# Sequence variants of a helical minibinder against a DUF6318 domain-containing protein

The target is the DUF6318 domain-containing protein from *Aeromicrobium*.

Target sequence: MRTLATAVVASLALSLAACSEDEPRERPDASSEATVRPPSSPPPARPAGMTADSPQGVTDFVSYYLKVLSYAHLTGNTEELGRLSDLSCSACQSYVSAIDELAKDGGTITGGTRTFSGARVRYSGSGGESLLTINVKIGSGTRQATPASEKVRIAASEMRLTFGVKGTGADRRISRIFQGDPT

Starting binder sequence: DDLAEFLLKLIIIQMRFDRETYQIEEKAGNKDDKKKAKKEIKKAYKAFFKAFKKLMKEYNAKNEKEAQ

Co-folded model of the target and the binder:
Amino acid sequence: MRTLATAVVASLALSLAACSEDEPRERPDASSEATVRPPSSPPPARPAGMTADSPQGVTDFVSYYLKVLSYAHLTGNTEELGRLSDLSCSACQSYVSAIDELAKDGGTITGGTRTFSGARVRYSGSGGESLLTINVKIGSGTRQATPASEKVRIAASEMRLTFGVKGTGADRRISRIFQGDPT
Amino acid sequence: DDLAEFLLKLIIIQMRFDRETYQIEEKAGNKDDKKKAKKEIKKAYKAFFKAFKKLMKEYNAKNEKEAQ
């Protein structure tokens, strides 16, 4: 039986391949696929500090990205998440596609609050790529695949992640996410 | 939920691939080694795609059982 999951998985694979072989950033066509209709609750407000040209500004931006990621899981609305994500960030695009798929039949995830510690910043000024390496703790949560489905517990977890951040001011975007330290 | 587990596992193998490509690019350092780095990234991508296909098979097998 054909499923929407198969189509979404194929899209994720294509995005990863394009990202790994795409040298120049051409005109993005993915921006036209942003969610047309926001949910009733608004996304977290952008803190003023996330645009600062400093190591703290990079840290504040990634902190905001994590809050938006949790908001997207909770609401199914990936619009702001997509705006914070560069087209070259394959992990970012995978998060957007995965959340869209998980939300399709009215699916929800509650809990799973993301906090972080142990920040290590390699700062690059003037819009170059900075790296932030952090331990991300994801609180326990609950998944419901449809409004009629049984609730399933999601265990708490922790991962060490490195975020690439490029751009300046309001144009900052996550350029890459990978597991572990850069070295 | 099989779908959520599948998508989480997929993102994790992608992040491991992205770490490998970052490290290959950083090790190359010099611009003249770009051609060598591209070849190494192609090998890493083939390994990732093999892992992706395996994960896909496992997911499809679970859905095939449930459809019966």

The structures and binding effects described here are all computed by models; none is an experimental measurement.

## 1. p.Leu7Lys, p.Arg16Met and p.Glu25Asn

The first variant combines the swaps p.Leu7Lys, p.Arg16Met and p.Glu25Asn, all in binder helix 1; the parent sequence is the starting binder. The short version for this set: likely much worse binding. In the parent, Leu7 packs against target Ala98, Glu101 and Leu102, Arg16 hydrogen-bonds to target Gln179, and Glu25 forms a salt bridge with target Arg176. The model finds no reliable placement for the variant, so its new contacts cannot be read. One plausible contribution is the loss of charge at position 25, since neutral asparagine cannot pair with Arg176 as glutamate does. The parent sequence stays unchanged.

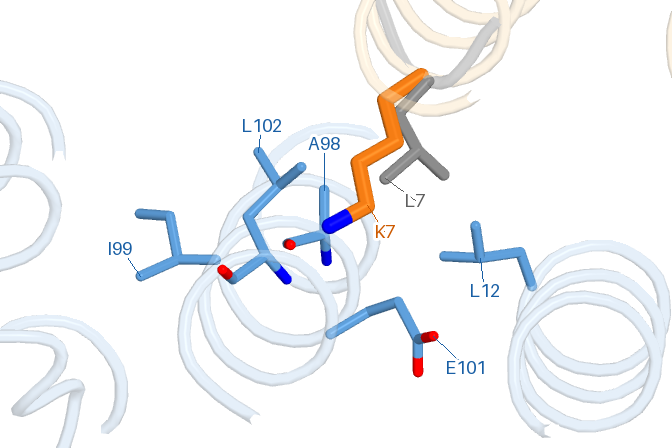
Close-up of p.Leu7Lys laid onto the parent's pose, with the old side chain in gray, the new one in orange and target residues including Ala98, Glu101 and Leu102 in blue. In every panel, a dashed line is a polar contact in that particular model; some don't hold up in repeat predictions, and the text doesn't count them.

## 2. p.Gln14Tyr, p.Arg16Glu and p.Arg19Asn

The next variant carries p.Gln14Tyr, p.Arg16Glu and p.Arg19Asn, again in helix 1. The sequence containing these swaps is predicted to bind the target far more loosely than the parent sequence, which is retained. Parent Gln14 packs on target Leu16 and Ser90 and hydrogen-bonds to the Ser90 backbone and to Ser94. Arg16 hydrogen-bonds to Gln179, while Arg19 packs on Phe178 and reaches the backbone of Gln179, Asp181 and Thr183. The variant's pose is too uncertain to show what replaces these contacts. Asparagine is much shorter than arginine, so it probably cannot span the same stretch of target backbone.

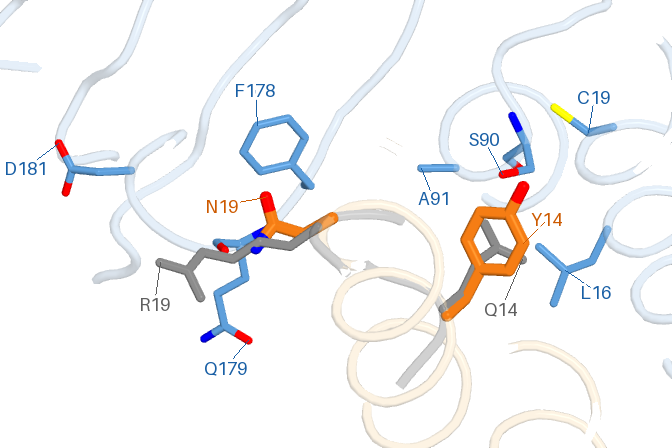
Close-up of p.Gln14Tyr and p.Arg19Asn laid onto the parent's pose, with target residues including Ser90, Phe178, Gln179 and Asp181.

## 3. p.Leu7Asn, p.Gln14Arg and p.Tyr59Phe

This variant joins p.Leu7Asn and p.Gln14Arg in helix 1 to p.Tyr59Phe in helix 2. Here is the call for the set: predicted binding is sharply down, and the parent sequence stands. Asn7 keeps only a marginal contact with target Ala98, losing Leu7's packing on Glu101 and Leu102. Arg14 still packs on and hydrogen-bonds to Ser90, but no longer engages Leu16 or Ser94. Phe59 loses the parent tyrosine's packing on target Ala5. The pose also shifts, weakening contacts made by binder Asp1, Leu3 and Ile11. Asparagine is smaller and more polar than leucine, which may explain the poorer packing at position 7.

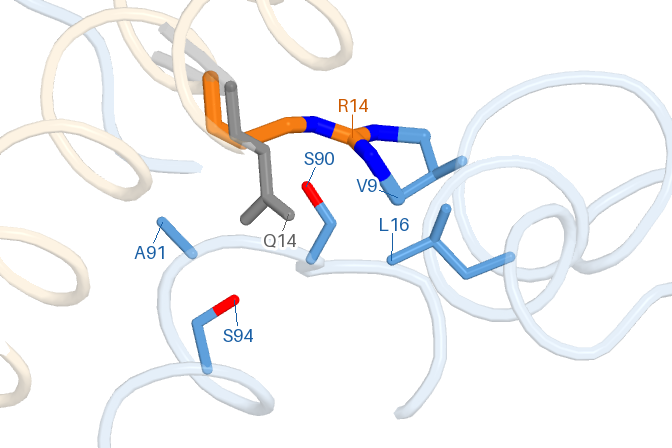
Close-up of p.Gln14Arg, with target residues Val9, Leu16, Ser90, Ala91 and Ser94.

## 4. p.Gln14Ile, p.Arg19Gly and p.Tyr59Glu

The swaps here are p.Gln14Ile and p.Arg19Gly in helix 1 and p.Tyr59Glu in helix 2. This variant of the binder is predicted to lose a great deal of affinity, so none of its swaps is carried forward. Ile14 only grazes target Ser90, Ala91 and Ser94, and Gly19 keeps no more than slight contact with Phe178 and Gln179. Glu59 has no steady partner. The shifted pose brings binder Asp2 and Glu5 into salt bridges with target Arg143, yet Asp1 loses its own, and the new pairs do not rescue the prediction. A likely factor is that isoleucine's side chain cannot form the hydrogen bonds that glutamine makes at the serines.

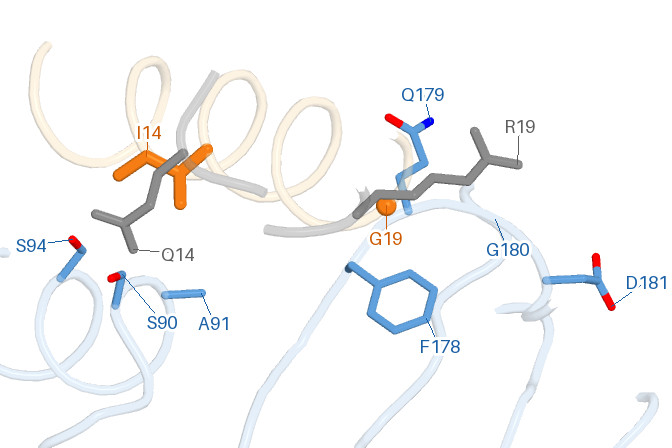
Close-up of p.Gln14Ile and p.Arg19Gly, with target residues including Ser90, Ser94, Phe178, Gln179 and Asp181.

## 5. p.Leu8Tyr, p.Arg19Gly and p.Gln23Arg

This variant combines p.Leu8Tyr, p.Arg19Gly and p.Gln23Arg, all in helix 1. The short version for the set: likely much better binding. All three swaps are carried forward into a new parent sequence. Leu8 has no steady target contact, whereas Tyr8 hydrogen-bonds to target His73 and packs on His73, Tyr95, Ala98 and Ile109. Gly19 gives up nearly all of Arg19's contacts. Gln23 reaches only the Pro182 backbone; Arg23 hydrogen-bonds to the backbone of Gln179 and Asp181 and packs on Pro182 and Thr183. Long, polar Arg23 thus appears to take over part of Arg19's role, though the separate contributions are not isolated. The pose shifts too: Ile12 now packs on Met159, and the Met15 backbone bonds with that of Gln179, while Asp1, Leu3 and Leu7 lose some packing.

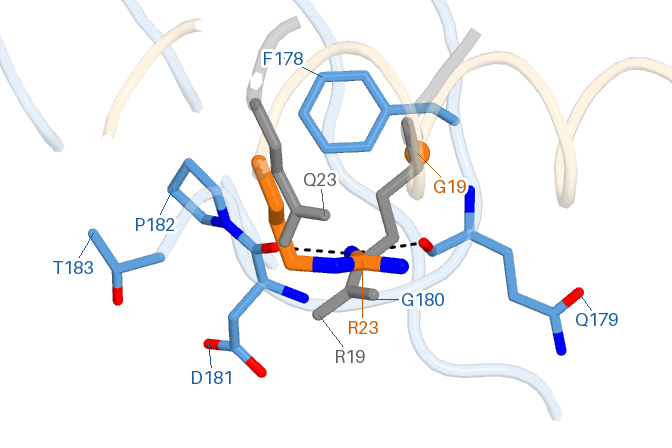
Close-up of p.Gln23Arg and p.Arg19Gly, with target residues Phe178, Gln179, Gly180, Asp181, Pro182 and Thr183.

## 6. p.Leu3Met, p.Glu5Asp and p.Met15Leu

Against the new parent sequence, this variant introduces p.Leu3Met, p.Glu5Asp and p.Met15Leu in helix 1. The sequence containing them is predicted to bind the target with about unchanged tightness, and the swaps are not carried forward. Met3 packs on target Glu101 just as Leu3 does. Asp5 only skims Arg143, where Glu5 forms a salt bridge. Leu15 keeps its packing on Ile177 and the backbone bond with Gln179, but gives up Ala91, Met159, Leu161 and Phe178. Elsewhere, Gln14 gains a hydrogen bond to Ser90 and Tyr8 loses its packing on Tyr95. Each swap preserves the general character of the side chain, which may be why the net effect is small.

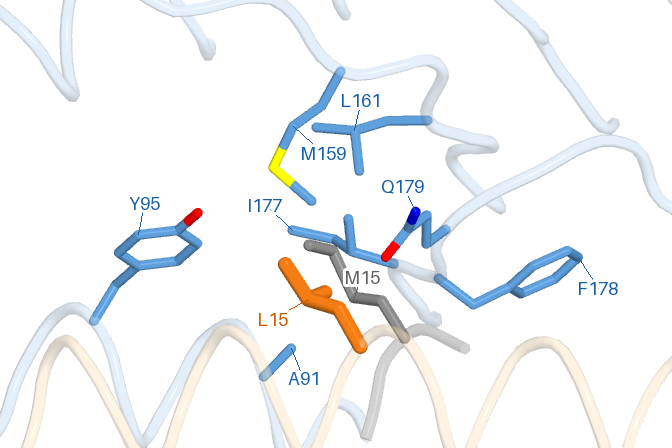
Close-up of p.Met15Leu, with target residues including Ala91, Met159, Leu161, Ile177 and Phe178.

## 7. p.Phe6His, p.Leu7Glu and p.Tyr45Leu

The set is p.Phe6His and p.Leu7Glu in helix 1, with p.Tyr45Leu in helix 2. Here is the call: predicted binding is far down, and the parent sequence remains. Parent Phe6 packs on target Leu16, Leu7 packs on Ala98 and Glu101, and Tyr45 has no steady contact. The variant's placement is unresolved, leaving no dependable new contacts to describe. Glutamate at position 7 would put a negative charge near target Glu101, and repulsion between them is a reasonable suspect.

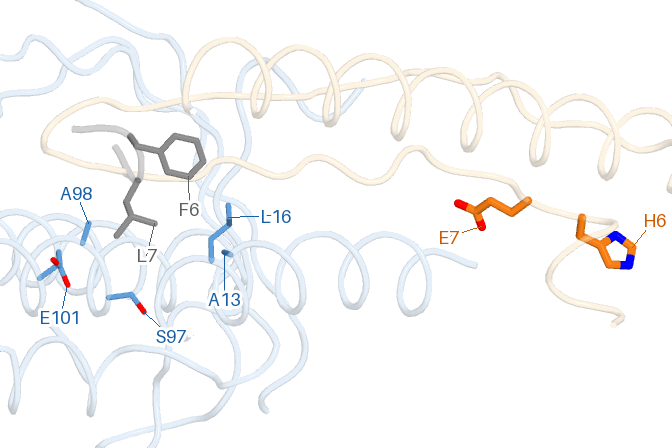
Close-up of p.Leu7Glu and p.Phe6His laid onto the parent's pose, with target residues including Leu16, Ala98 and Glu101.

## 8. p.Tyr22Phe, p.Arg23Asp and p.Glu25Gln

This variant carries p.Tyr22Phe, p.Arg23Asp and p.Glu25Gln, near the end of helix 1. It is predicted to lose much of the binder's affinity, and the parent sequence is kept. Phe22 retains the tyrosine's packing on target Leu131, Arg176, Phe178 and Pro182. Gln25 merely brushes Arg176, where Glu25 has no steady contact. The larger change is at position 23: Asp23 packs on and hydrogen-bonds to Thr183, but loses the Gln179 and Asp181 backbone and the packing on Pro182. The pose also moves. Aspartate's negative charge is probably unwelcome so close to target Asp181.

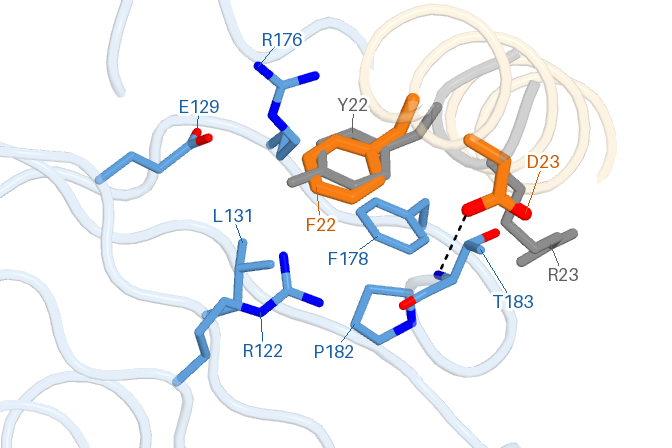
Close-up of p.Tyr22Phe and p.Arg23Asp, with target residues including Leu131, Arg176, Phe178, Pro182 and Thr183.

## 9. p.Glu5Asp, p.Asp18Glu and p.Arg23Tyr

Three helix 1 swaps come next: p.Glu5Asp, p.Asp18Glu and p.Arg23Tyr. The short version: likely much worse binding, with the parent sequence unchanged. Asp5 maintains the salt bridge with target Arg143, and Glu18, like Asp18, makes only marginal contacts. Tyr23, however, has no steady contact, so the parent arginine's bonds to the Gln179 and Asp181 backbone and its packing on Pro182 and Thr183 disappear. Leu7 also exchanges Glu101 for Ser97, and Met15 loses Ala91. Tyrosine lacks arginine's positive charge, which may matter beside Asp181.

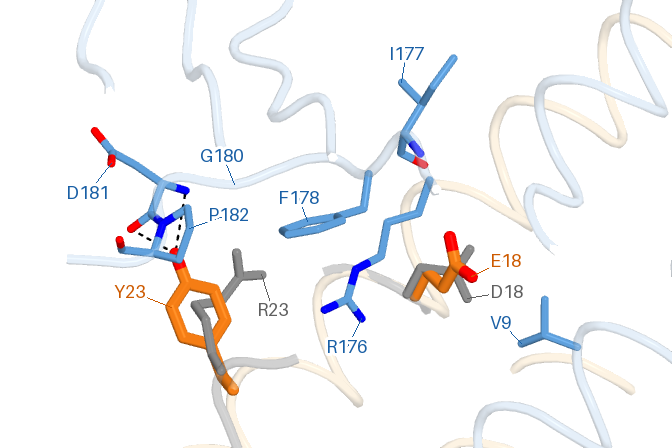
Close-up of p.Arg23Tyr and p.Asp18Glu, with target residues including Arg176, Phe178, Asp181 and Pro182.

## 10. p.Ile13Pro, p.Met15Gln and p.Arg23Gln

The swaps are p.Ile13Pro, p.Met15Gln and p.Arg23Gln, all in helix 1. The sequence containing them is predicted to bind the target far more loosely, and the parent sequence stays. Position 13 has no steady target contact before or after. Gln15 keeps Ile177 and the backbone bond with Gln179 but loses the rest of Met15's packing, and Gln23 only grazes Gly180 and Asp181. The pose shifts, with Ala4 gaining Glu101 and Tyr8 losing Tyr95. Proline commonly disrupts helices, so position 13 may do its damage without touching the target.

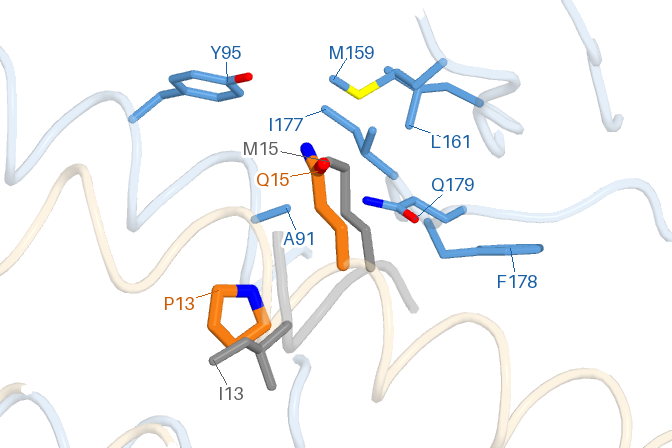
Close-up of p.Met15Gln and p.Ile13Pro, with target residues including Ala91, Met159, Leu161, Ile177 and Phe178.

## 11. p.Leu3Phe, p.Tyr22Ile and p.Glu25Arg

This variant has p.Leu3Phe, p.Tyr22Ile and p.Glu25Arg in helix 1. Here is the call: predicted binding is strongly down, and nothing is carried forward. In the parent sequence, Leu3 packs on target Glu101, Tyr22 on Leu131, Arg176, Phe178 and Pro182, and Glu25 has no steady partner. No trustworthy pose emerges for the variant. Isoleucine lacks tyrosine's aromatic ring, a possible reason for poorer packing in the Phe178 region.

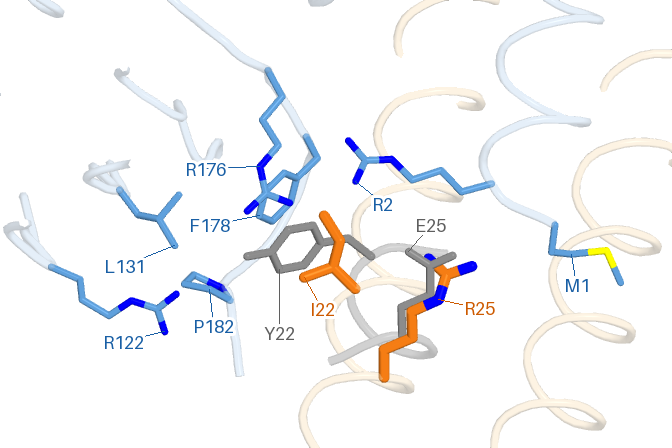
Close-up of p.Tyr22Ile and p.Glu25Arg, with target residues including Leu131, Arg176, Phe178 and Pro182.

## 12. p.Glu5Lys, p.Arg16Leu and p.Phe52Tyr

Here p.Glu5Lys and p.Arg16Leu in helix 1 accompany p.Phe52Tyr in helix 2. This variant of the binder is predicted to lose affinity by a large margin, leaving the parent sequence in place. Parent Glu5 forms a salt bridge with target Arg143, Arg16 packs on and hydrogen-bonds to Gln179, and Phe52 packs on Leu12. The variant's own contacts remain undetermined. Lysine at position 5 reverses the charge facing Arg143, so repulsion probably replaces attraction there.

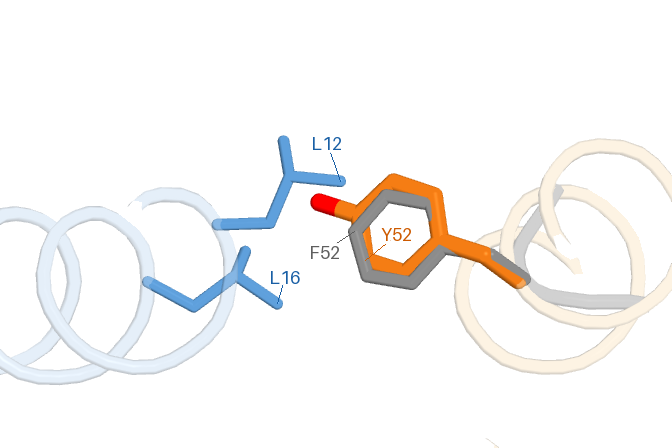
Close-up of p.Phe52Tyr laid onto the parent's pose, with target residues Leu12 and Leu16.

## 13. p.Leu7Lys, p.Met15Leu and p.Asn63Lys

This variant brings together p.Leu7Lys and p.Met15Leu in helix 1 and p.Asn63Lys in helix 2. The short version: likely better binding, and all three swaps enter the new parent sequence. Lys7 hydrogen-bonds to target Ser97 and keeps Leu7's packing on Ala98, though not on Glu101. Leu15 again preserves Ile177 and the backbone bond with Gln179 while losing other packing. Position 63 has no steady contact either way. Ala4 gains Glu101 and Tyr8 loses Tyr95. Lysine's polar end may suit Ser97 better than leucine does, but no variant isolates it.

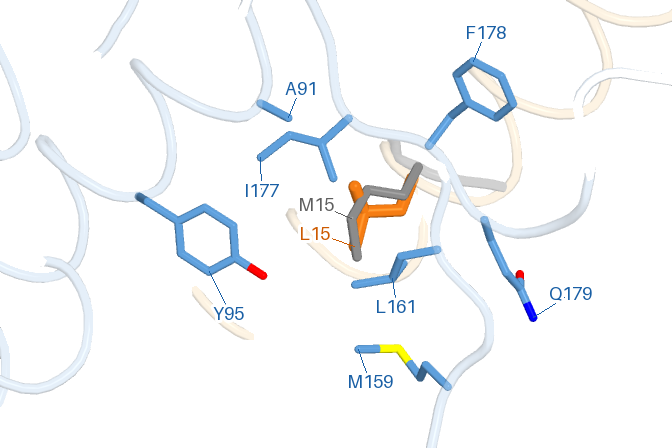
Close-up of p.Met15Leu, with target residues including Ala91, Met159, Leu161, Ile177 and Phe178.

## 14. p.Leu3Gln, p.Gln14Glu and p.Tyr45Trp

Next come p.Leu3Gln and p.Gln14Glu in helix 1 and p.Tyr45Trp in helix 2. The sequence containing them is predicted to bind the target far more loosely than the updated parent sequence, which is kept. There, Leu3 packs on target Glu101; Gln14 packs on Val9 and hydrogen-bonds to Ser90, its backbone and Ser94; Tyr45 packs on Ala5 and Val8 and bonds to the Leu4 backbone. The variant gives no settled pose. Glutamate would place a charge beside hydrophobic Val9, which is one possible penalty.

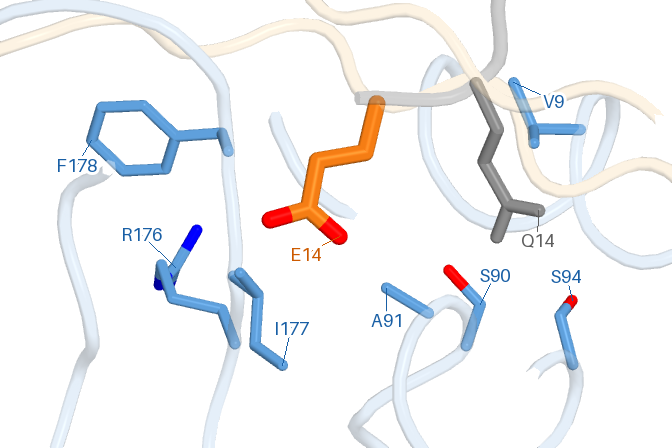
Close-up of p.Gln14Glu laid onto the parent's pose, with target residues including Val9, Ser90 and Ser94.

## 15. p.Ile12Leu, p.Glu26Val and p.Ala37Glu

The set is p.Ile12Leu and p.Glu26Val in helix 1 with p.Ala37Glu in helix 2. Here is the call: predicted binding is well down, and the parent sequence holds. Parent Ile12 packs on target Met159, Glu26 forms a salt bridge with Arg122, and Ala37 packs on Met1. What the replacements do is unclear, because the pose is not reliable. Valine carries no charge to pair with Arg122, a likely cost at position 26.

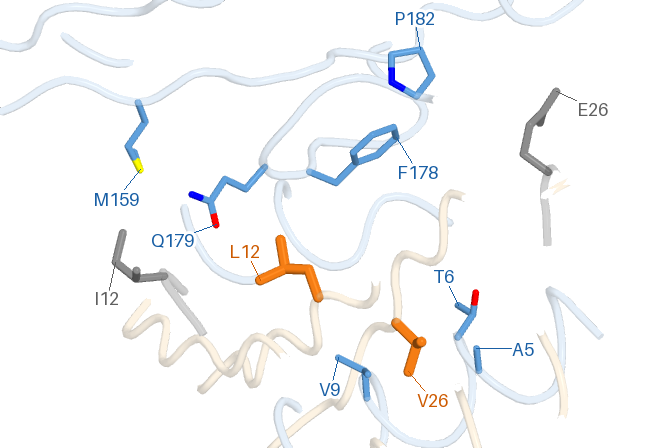
Close-up of p.Glu26Val and p.Ile12Leu laid onto the parent's pose, with target residues including Val9, Met159 and Phe178.

## 16. p.Leu3Phe, p.Phe6Glu and p.Phe49His

This variant includes p.Leu3Phe and p.Phe6Glu in helix 1 and p.Phe49His in helix 2. It is predicted to lose a large share of the binder's affinity, and the parent sequence is unchanged. Parent Leu3 packs on target Glu101, Phe6 on Leu16 and Phe49 on Val8. The model does not settle on a position for the variant. Charged glutamate is a poor match for hydrophobic Leu16, which may contribute.

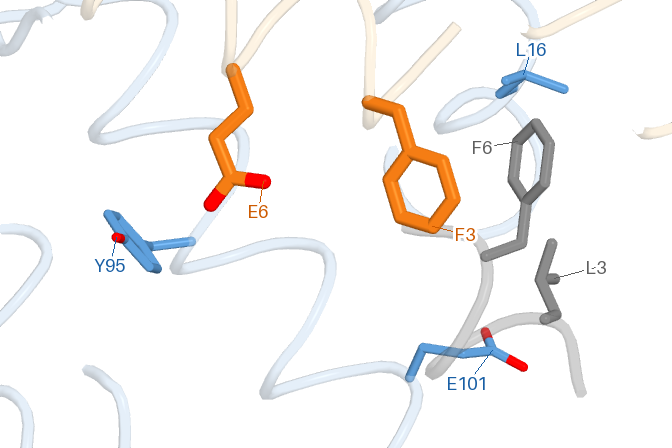
Close-up of p.Phe6Glu and p.Leu3Phe laid onto the parent's pose, with target residues Leu16, Tyr95 and Glu101.

## 17. p.Ile11Val, p.Arg23Asn and p.Ala28Leu

Here p.Ile11Val and p.Arg23Asn in helix 1 join p.Ala28Leu in the loop between the helices. The short version: likely worse binding, so the parent sequence stays. Val11 maintains Ile11's packing on target Ser94 and Tyr95, and position 28 has no steady contact before or after. Asn23 bonds to Thr183 and to the Asp181 and Thr183 backbone, but loses Gln179 and the packing on Pro182. Lys7 gains a salt bridge with Glu101, which does not offset the predicted loss. Asparagine's shorter side chain may simply reach less of this surface.

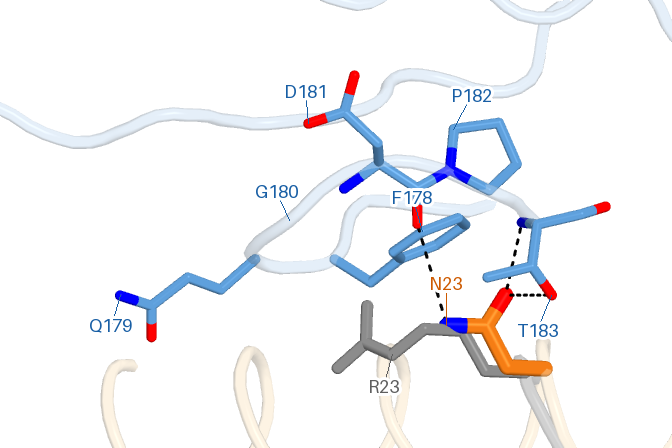
Close-up of p.Arg23Asn, with target residues Phe178, Gln179, Gly180, Asp181, Pro182 and Thr183.

## 18. p.Leu15Ile, p.Gly19Asn and p.Ala28Thr

This variant carries p.Leu15Ile and p.Gly19Asn in helix 1 and p.Ala28Thr in the loop. The sequence containing them is predicted to bind the target much more loosely, and the parent sequence is again retained. Leu15 packs on target Ile177 and shares a backbone bond with Gln179; Gly19 barely meets Phe178 and Gln179; Ala28 has no steady contact. The variant's contacts cannot be assigned with confidence. Asparagine is bulkier than glycine and may crowd the surface at position 19.

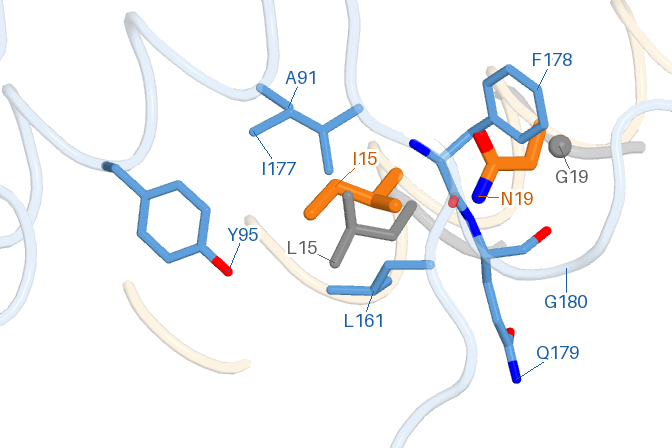
Close-up of p.Leu15Ile and p.Gly19Asn laid onto the parent's pose, with target residues including Ile177, Phe178 and Gln179.

## The best design and what the target favors

The best design overall is the parent sequence established by the variant with p.Leu7Lys, p.Met15Leu and p.Asn63Lys. It also carries p.Leu8Tyr, p.Arg19Gly and p.Gln23Arg, and is predicted to bind far better than the starting binder.

Final binder sequence: DDLAEFKYKLIIIQLRFDGETYRIEEKAGNKDDKKKAKKEIKKAYKAFFKAFKKLMKEYNAKKEKEAQ

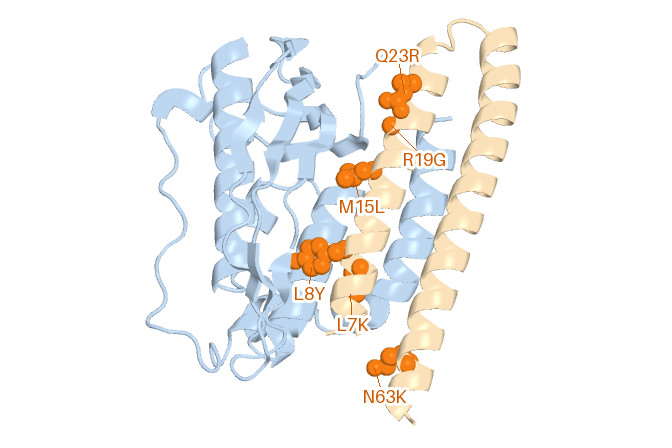
The whole final complex, with the target in pale blue, the binder in pale orange and the side chains that differ from the start as orange spheres.

The predictions favor a binder whose first helix carries most of the interface. Position 23 has the most consistent support: arginine reaches the target backbone at Gln179 and Asp181, and aspartate, tyrosine, glutamine and asparagine all appear in weaker variants, though always with other swaps. Position 14 favors a neutral, hydrogen-bonding glutamine facing Ser90 and Ser94, and position 16 favors arginine near Gln179; every replacement tried at either falls in a much weaker set.

Aromatic residues suit position 8, near His73, and position 22, near Phe178, although phenylalanine at 22 keeps the contacts without its set succeeding. Hydrophobic side chains are favored at position 6 against Leu16 and at position 15 against Ile177, where leucine is tolerated. Negative charge suits position 5, opposite Arg143, and position 26, opposite Arg122. Position 7 depends on context: lysine appears in both a much weaker set and the best design, while glutamate near Glu101 looks risky.

The second helix adds hydrophobic and aromatic packing on the target's first helix, from Tyr45, Phe48, Phe49 and Phe52. The predictions advise against proline within helix 1, lost charge pairs, and acidic residues near Glu101 or Asp181. Because the swaps were tested in groups, these remain preferences to test one at a time.